Editing an antibody Fv against a bacterial response regulator

The site on this response regulator transcription factor, from the Terrabacteria group, posed a mixed chemical problem. It combined a polar loop, a glycine- and proline-containing loop, and hydrophobic side chains set among long charged ones. A binder had to cover this uneven surface while compensating any polar groups it stripped of water.

Target sequence: MKLAAVVADLMMYSRIEAVASAAGAGLVRVDTPAELPPPGELDLVLIDWSARHPDWAKAIRGWLGSNTSARVIMFGQHTDLVAHREARAAGLGPMVARSKLISDLARLID

Starting Fv: VH: EVQLVESGGGLVQPGKSLKLSCEASGFDFSRNEMHWVRQAPGRGLESVAYIRSRRGKAKYADAVKGRFTVSRDNAKNLLFLQMNILKSEDTAMYYCARANGPRFYWGQGTMVTVSS VL: DIQMTQSPSSLPASLGDRVTINCQASQDVSMLVNWYQQKPGKAPKLLIYYASNLEDGVPSRFSGSGSGRDSSFTISSLESEDIGSYYCQQLFIRPFTFGPGTKLEIK

Predicted structure:
Amino acid sequence: MKLAAVVADLMMYSRIEAVASAAGAGLVRVDTPAELPPPGELDLVLIDWSARHPDWAKAIRGWLGSNTSARVIMFGQHTDLVAHREARAAGLGPMVARSKLISDLARLID
Amino acid sequence: EVQLVESGGGLVQPGKSLKLSCEASGFDFSRNEMHWVRQAPGRGLESVAYIRSRRGKAKYADAVKGRFTVSRDNAKNLLFLQMNILKSEDTAMYYCARANGPRFYWGQGTMVTVSS
Amino acid sequence: DIQMTQSPSSLPASLGDRVTINCQASQDVSMLVNWYQQKPGKAPKLLIYYASNLEDGVPSRFSGSGSGRDSSFTISSLESEDIGSYYCQQLFIRPFTFGPGTKLEIK
């Protein structure tokens, strides 16, 4: 299992890293989608959607293409209705609350 | 473009074995997680087994553990299901499915009938 | 394993009706739910992934929503070609289990 996290927030990264390490999963951290390694090398991508730039949806969609088994999960503030709507419109994956992502992550890595 | 073609189904007696094959094309097989899903006549869909994109661990539904074995040949783009100690409740259409992230894409299925 | 239920199990409806099918998981599966259509004698066809996203080529009369344990699938105006069985699937924890299906019939 190999993960990538598009996250600049050090507290959130530290929480993701702790779970990934406990599960024996590899983890790569990048600041933006443009820095993601090739999608064929990854099983799961976690995106801090609260840090999104207007071009992120297009960049992630282009990066994904049609030849990957990687799943994309975005995270942010649960109450941010605009972020939820934009995540849905992007068609890339669900947006979940940060705390829920962390509580679920070990099972998602399975 | 993406194609999954199952084969190897047929009529077998209880207690016998059967090996199913799935030939894949139109995608990078070695990088995709593959699944076997079955459907008994007139019934719903039931996950049987899956195998990770790399030569990783396979997992099985409780009903088939110890009797079925999933494997893959990445060089030949083949997925297999070895079914041992077949029971009448294993009678079903068996589908090969490719998991591309959240999206499952299915073959046409191969019918397995377990009857005396 | 996560158990999935669907309601109703059988749904008779008239052309042009708005129909809704519900799916419930035995635990929180977030928005990681797919919906499939299966016509008699055919393989399942993906309609909706991640609760609400339409697969390419799927008519806009199909929609989905849901989060947590509950999700739903809606056909806004039923057409004769929509006859078949509909299944939900959770993609949260492997094995990715399915609901028992809903048979949609035209009356």
């Amino acid at each position: 299992m190999k993960l990538a996290a598009v996250v600049a927030d050090l507290m959130m990264y530290s929480r993701i890293e702790a779970v990934a390490s406990a599960a024996g999963a590899g983890l790569v951290r990048v600041d933006t989608p443009a820095e993601l390694p090739p999608p064929g090398e990854l099983d799961l991508v976690l995106i801090d959607w609260s840090a999104r730039h207007p071009d992120w949806a297009k960049a992630i969609r282009g990066w994904l293409g049609s030849n990957t088994s990687a799943r994309v999960i975005m995270f942010g503030q649960h109450t941010d209705l605009v972020a939820h709507r934009e995540a849905r419109a992007a068609g890339l994956g669900p947006m979940v609350a940060r705390s829920k992502l962390i509580s679920d992550l070990a099972r998602l890595i399975d | 473009e993406v194609q999954l073609v199952e084969s190897g189904g047929g009529l077998v007696q209880p207690g016998k074995s059967l090996k199913l094959s799935c030939e894949a094309s139109g995608f990078d097989f070695s990088r995709n997680e593959m699944h076997w899903v079955r459907q008994a006549p007139g019934r719903g869909l039931e996950s049987v087994a899956y195998i990770r994109s790399r030569r990783g661990k396979a997992k099985y539904a409780d009903a088939v553990k110890g009797r079925f074995t999933v494997s893959r040949d990445n060089a030949k783009n083949l997925l297999f299901l070895q079914m041992n100690i077949l029971k009448s409740e294993d009678t079903a259409m068996y589908y090969c499915a490719r998991a591309n992230g959240p999206r499952f894409y299915w073959g046409q299925g191969t019918m397995v009938t377990v009857s005396s | 394993d996560i158990q999935m239920t669907q309601s109703p199990s059988s749904l008779p409806a008239s052309l042009g009706d708005r129909v809704t099918i519900n799916c419930q998981a035995s635990q929180d599966v977030s928005m990681l739910v797919n919906w499939y259509q299966q016509k008699p004698g055919k393989a399942p066809k993906l309609l909706i992934y991640y609760a609400s996203n339409l697969e390419d080529g799927v008519p806009s009369r199909f929609s989905g929503s849901g989060s947590g344990r509950d999700s739903s699938f809606t056909i806004s105006s039923l057409e004769s070609e929509d006859i078949g069985s509909y299944y939900c699937q959770q993609l949260f924890i492997r094995p990715f289990t399915f609901g028992p299906g809903t048979k949609l019939e035209i009356k």

All changes in binding were estimated by a computer model from predicted structures, and neither was measured. Binder residues carry H: or L: for the heavy or light chain, target residues have no prefix, and numbering is sequential along each chain. Each mutant was made from and compared with the current lead, initially the starting Fv.

H:R52T was predicted to be strongly deleterious. H:Arg52 in CDR-H2 had hydrogen-bonded to the backbone of Asp110, and the mutant could not be placed reliably on the target. Threonine probably lacked the reach for a contact that mattered in this starting interface, though its branched shape may also have fitted poorly.

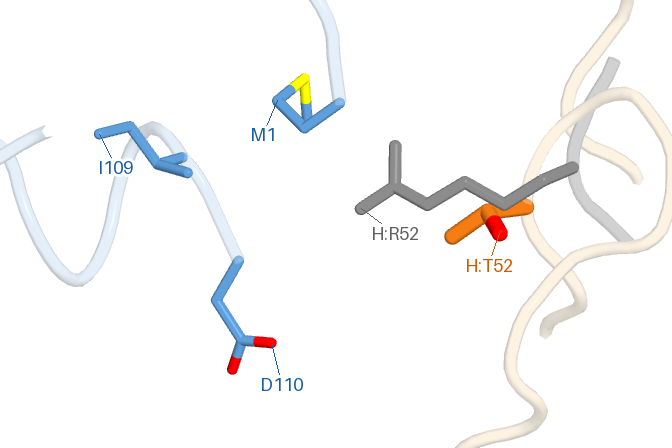
H:R52T beside Met1, Ile109 and Asp110, with the old side chain gray, the new one orange and target residues blue. Dashes in these pictures mark polar contacts in a single prediction; the text counts only contacts that most of the models share.

With H:N32H, predicted affinity fell. H:Asn32 in CDR-H1 had only grazed Thr68 and Ser69, and histidine left the binding mode uncertain. Such faint original contacts did not explain the loss.

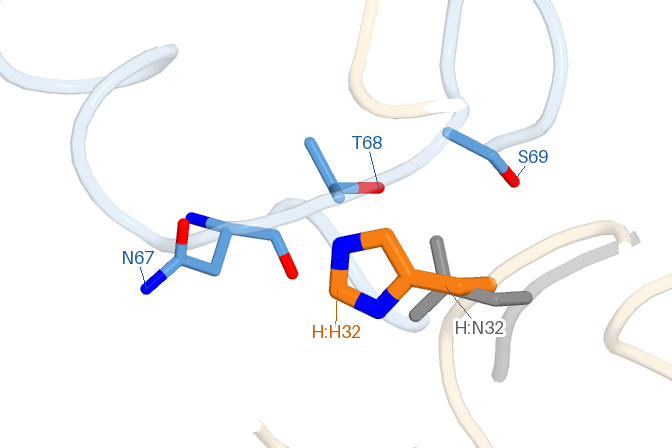
H:N32H near Asn67, Thr68 and Ser69.

The L:I93P mutant was expected to be a weaker binder. L:Ile93 had rested against Arg107, whereas proline gave no dependable model of the complex. Proline restricts the backbone and removes its amide hydrogen, so it may have distorted CDR-L3.

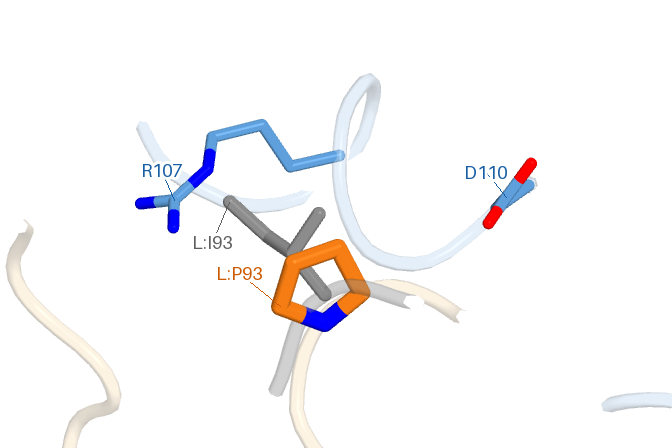
L:I93P with Arg107 and Asp110.

H:G101K was predicted to be very harmful, and the starting Fv remained the current lead. H:Gly101 in CDR-H3 had brushed Thr68, Ser69 and Ala70; with lysine, no convincing arrangement emerged. A long cationic side chain may have been hard to accommodate so near Arg71.

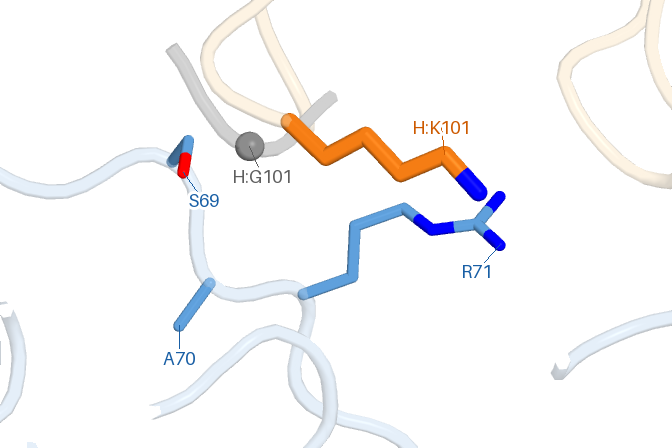
H:G101K overlaid on the earlier pose, with Ser69, Ala70 and Arg71.

H:P102F was predicted to be beneficial, and the mutant became the current lead. The CDR-H3 proline had made no consistent contact, while phenylalanine lay against Arg71, Gly93 and Pro94. Its flat ring plausibly suited both the arginine and the nonpolar loop surface. Elsewhere, H:Arg52 and L:Tyr50 gained hydrogen bonds to the backbones of Ile109 and Gly93, respectively. H:Arg98 lost its bond to Ser66, and L:Asp28 traded its salt bridge with Lys100 for a backbone hydrogen bond.

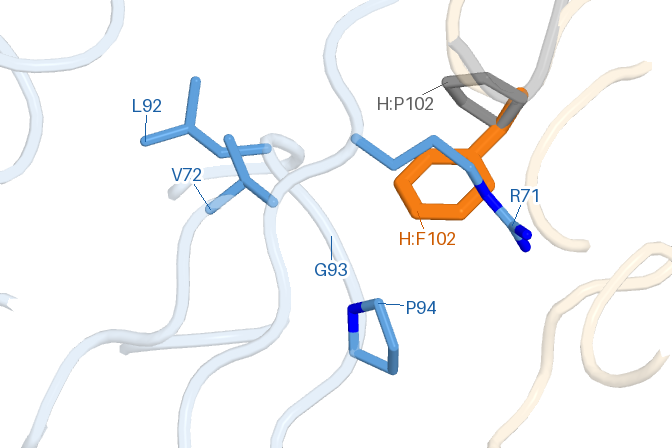
H:P102F among Arg71, Val72, Leu92, Gly93 and Pro94.

Together, H:R31Q, H:N100S, L:D28Q and L:S30Y were predicted to be neutral and were not kept. H:Gln31 preserved the contacts with Gly40 and Ser69, and H:Ser100 turned a light touch into a hydrogen bond to the Thr68 backbone. L:Tyr30 reached beyond Pro94 to Val96 and Lys100, but L:Gln28 and L:Phe92 let go of Lys100. Gains and losses may have cancelled.

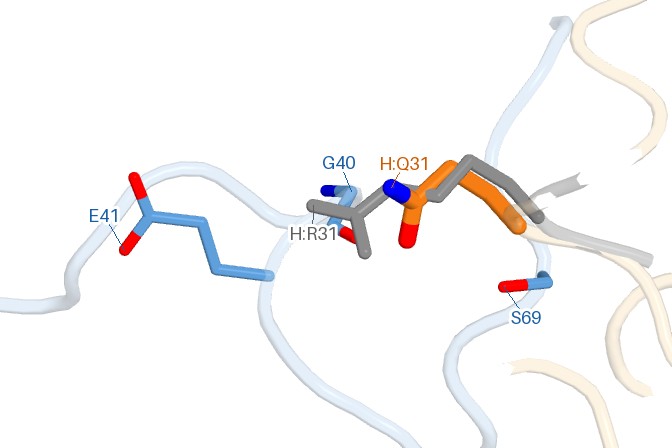
H:R31Q near Gly40, Glu41 and Ser69.

L:F92A made predicted affinity fall sharply. The CDR-L3 phenylalanine had covered Val96, Lys100 and Leu108, and the alanine mutant had no well-defined placement. A methyl group was presumably too small to fill this largely hydrophobic patch, and the ring was retained.

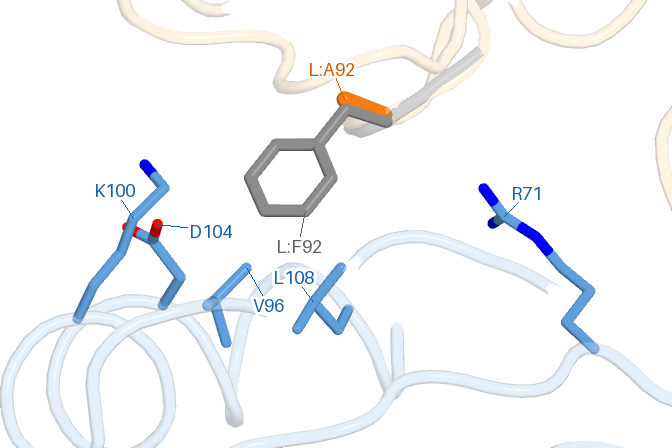
L:F92A overlaid on the earlier pose, with Arg71, Val96, Lys100, Asp104 and Leu108.

The mutant carrying H:R31N and H:K57R was expected to be a stronger binder and became the current lead. H:Asn31 stayed against Gly40, and its hydrogen bond with Ser69 now joined the two backbones. H:Arg57 just reached Ile109, where lysine had had no regular partner. The backbones of H:Glu33 and H:Ala99 also gained bonds to Ser69, suggesting a better fit to the polar loop, although neither edit could be credited alone.

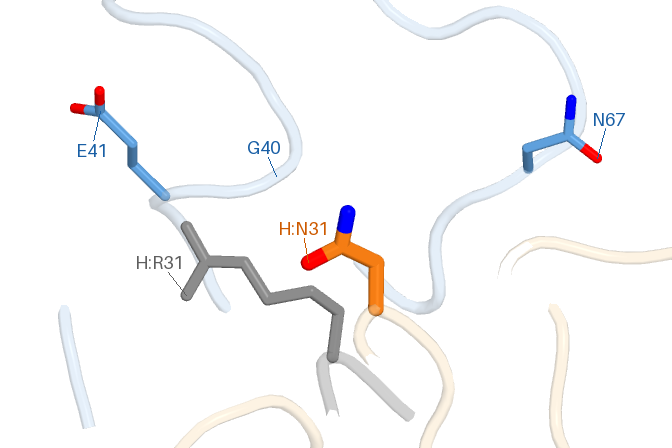
H:R31N with Gly40, Glu41 and Asn67.

With L:L32Y, predicted affinity rose, and the edit was carried forward. The CDR-L1 leucine had sat on Pro94; in a shifted pose, tyrosine met Ile73 and Leu108, and H:Phe102 also reached Ile73. L:Asp28 regained its salt bridge with Lys100 but approached the like-charged Asp104. Better hydrophobic coverage apparently outweighed that repulsion and the loss of hydrogen bonds to Ser69.

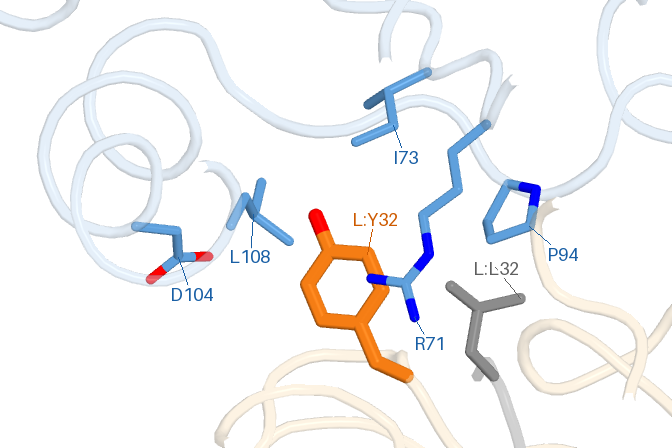
L:L32Y among Arg71, Ile73, Pro94, Asp104 and Leu108.

L:Y50L was predicted to be deleterious and was dropped. The CDR-L2 tyrosine had spanned Gly93 and Pro94, whereas leucine touched only Pro94, and L:Asn53 lost its hydrogen bond to the Gly93 backbone. Heavy-chain bonds to Ser69 returned without making up the difference. A broad ring seemed better matched to this loop than a branched aliphatic group.

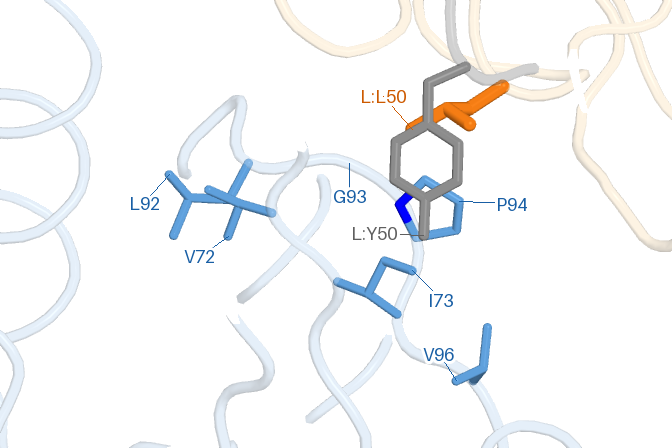
L:Y50L with Ile73, Leu92, Gly93 and Pro94.

The H:F102L mutant was expected to be a much weaker binder. Phenylalanine had pressed against Arg71 and Ile73, and leucine yielded no trustworthy bound structure. Since proline had also been inferior here, the position appeared to need the size or flat face of a ring as well as hydrophobicity, and phenylalanine stayed.

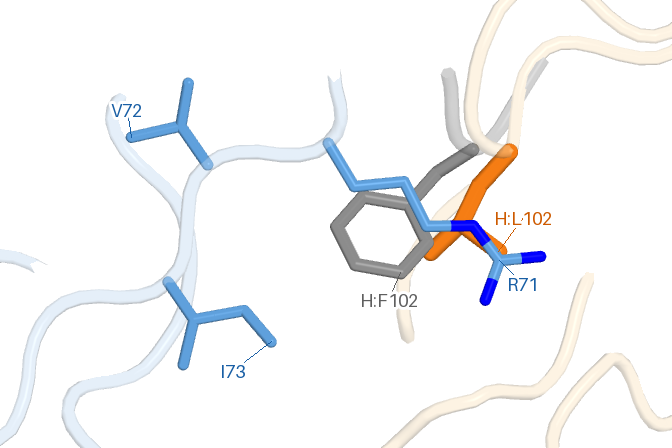
H:F102L overlaid on the earlier pose, with Arg71, Val72 and Ile73.

The combination of H:N32F, H:R52S, H:N100K and L:M31G was predicted to be helpful and became the current lead. H:Phe32 lay along Asn67, Thr68 and Ser69, where asparagine had made no lasting contact. H:Lys100 leaned on Ser66 in place of the earlier hydrogen bonds to Thr68 and Ser69, H:Ser52 gave up Asp110, and L:Gly31 kept only a trace of the Pro94 contact. The pose shifted, restoring backbone bonds to Ser69 and the bond from L:Gln27 to Arg107, while L:Asp28 lost both its salt bridge and its proximity to Asp104.

No single edit could be credited. Still, H:Arg52 was dispensable in this setting, and the earlier histidine result had not ruled out a ring at H:32.

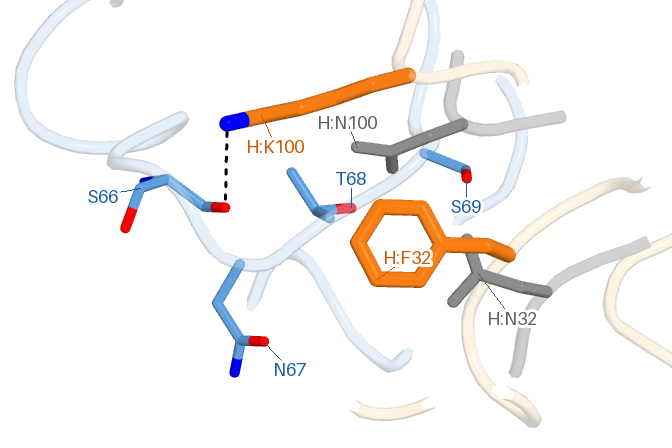
H:N100K and H:N32F along Ser66, Asn67, Thr68 and Ser69.

H:G101D was predicted to be harmless but brought no clear gain, so it was not adopted. Glycine had skimmed the stretch from Thr68 to Arg71, while aspartate only grazed Leu64. H:Lys100 gained hydrogen bonds to the backbones of Gly65 and Thr68, but H:Phe32 lost Ser69 and L:Phe96 lost Arg71. The position could therefore hold a side chain, and the contrast with lysine may have reflected charge, length or the changed surroundings.

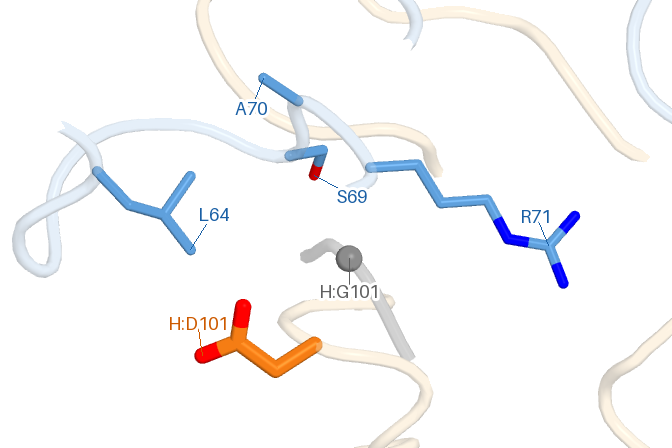
H:G101D near Leu64, Ser69, Ala70 and Arg71.

Pairing H:R103T with L:I93V left predicted affinity about level, and the current lead stood. Neither residue at H:103 engaged the target consistently, and valine met Arg107 and Leu108 as isoleucine had.

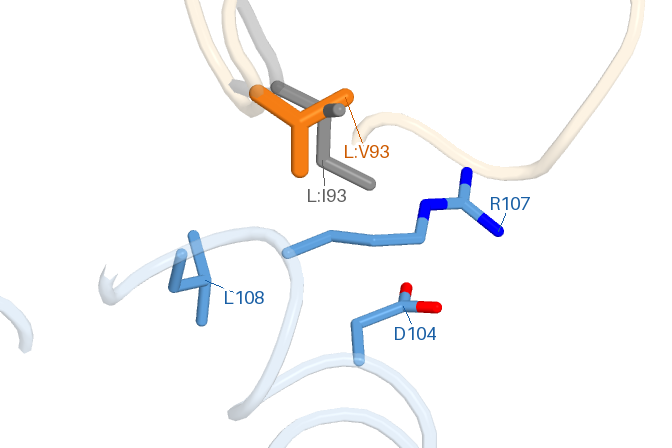
L:I93V beside Asp104, Arg107 and Leu108.

L:I93V alone was predicted to be neutral and was set aside. The contacts with Arg107 and Leu108 persisted, suggesting that the smaller branched side chain sufficed. New hydrogen bonds from H:Tyr50 and L:Arg94 to the Asp110 backbone brought no evident advantage.

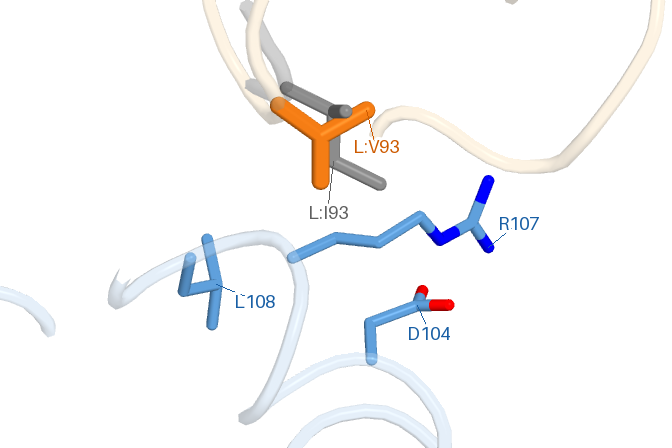
L:I93V with Asp104, Arg107 and Leu108.

The mutant combining H:G101D and L:I93V was expected to bind about as well as the current lead and did not replace it. Aspartate again traded faint loop contacts for a faint one with Leu64, and valine held Arg107 and Leu108. Hydrogen bonds formed from H:Asn31 to Asn67 and from H:Lys100 to the Gly65 backbone, while H:Phe32 lost Ser69. The two tolerated edits showed no sign of reinforcing each other.

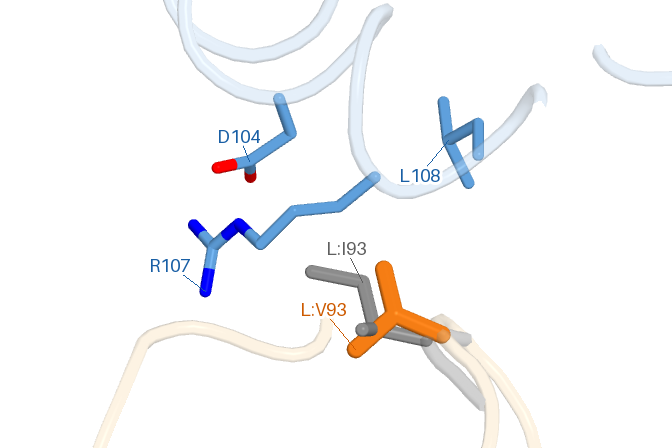
L:I93V near Asp104, Arg107 and Leu108.

L:Y32L with L:I93L was predicted to be harmful and was discarded. In the current lead, L:Tyr32 lay over Gly93 and Pro94 and hydrogen-bonded to the Pro94 backbone; leucine kept only the packing against Pro94. L:Leu93 preserved the contacts with Arg107 and Leu108, although bonds from L:Gln27 to Arg107 and from L:Gly66 to Arg88 disappeared. Losing tyrosine was the likelier cause, given the earlier single edit at L:32, but a cost from L:I93L could not be excluded.

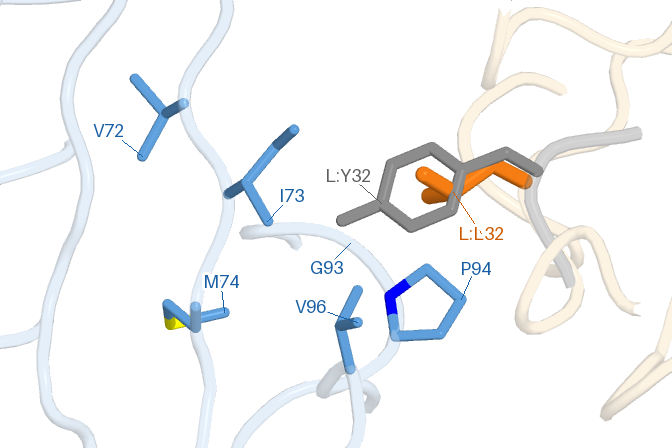
L:Y32L with Ile73, Gly93, Pro94 and Val96.

The best design overall carried H:R31N, H:N32F, H:R52S, H:K57R, H:N100K, H:P102F, L:M31G and L:L32Y. It was expected to be a far stronger binder than the starting Fv, and its interface was modelled with confidence.

Final Fv: VH: EVQLVESGGGLVQPGKSLKLSCEASGFDFSNFEMHWVRQAPGRGLESVAYISSRRGRAKYADAVKGRFTVSRDNAKNLLFLQMNILKSEDTAMYYCARAKGFRFYWGQGTMVTVSS VL: DIQMTQSPSSLPASLGDRVTINCQASQDVSGYVNWYQQKPGKAPKLLIYYASNLEDGVPSRFSGSGSGRDSSFTISSLESEDIGSYYCQQLFIRPFTFGPGTKLEIK

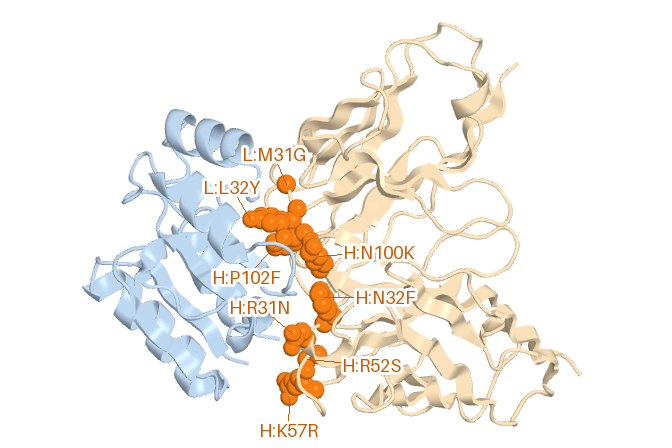
The final complex, with the target pale blue, the binder pale orange and side chains that differ from the start as orange spheres.

Above all, the predictions favored aromatic side chains across the middle of this site: H:Phe102 on Arg71 and Ile73, L:Phe92 on the patch around Val96 and Leu108, and L:Tyr32 and L:Tyr50 over Gly93 and Pro94. Either isoleucine or valine served at L:93, against Arg107 and Leu108. Around that core, the favored design held Ser69 through backbone hydrogen bonds, laid H:Phe32 along the polar loop, and formed salt bridges from H:Arg54 to Asp43 and from H:Arg57 to Asp110, though these features were not tested individually.

The predictions disfavored replacing the central rings with smaller aliphatic groups, as well as proline at L:93, lysine at H:101, histidine at H:32 and threonine at H:52 in the starting Fv. Extra peripheral hydrogen bonds often left predicted affinity unchanged, making broad aromatic contact the better-supported priority for this target.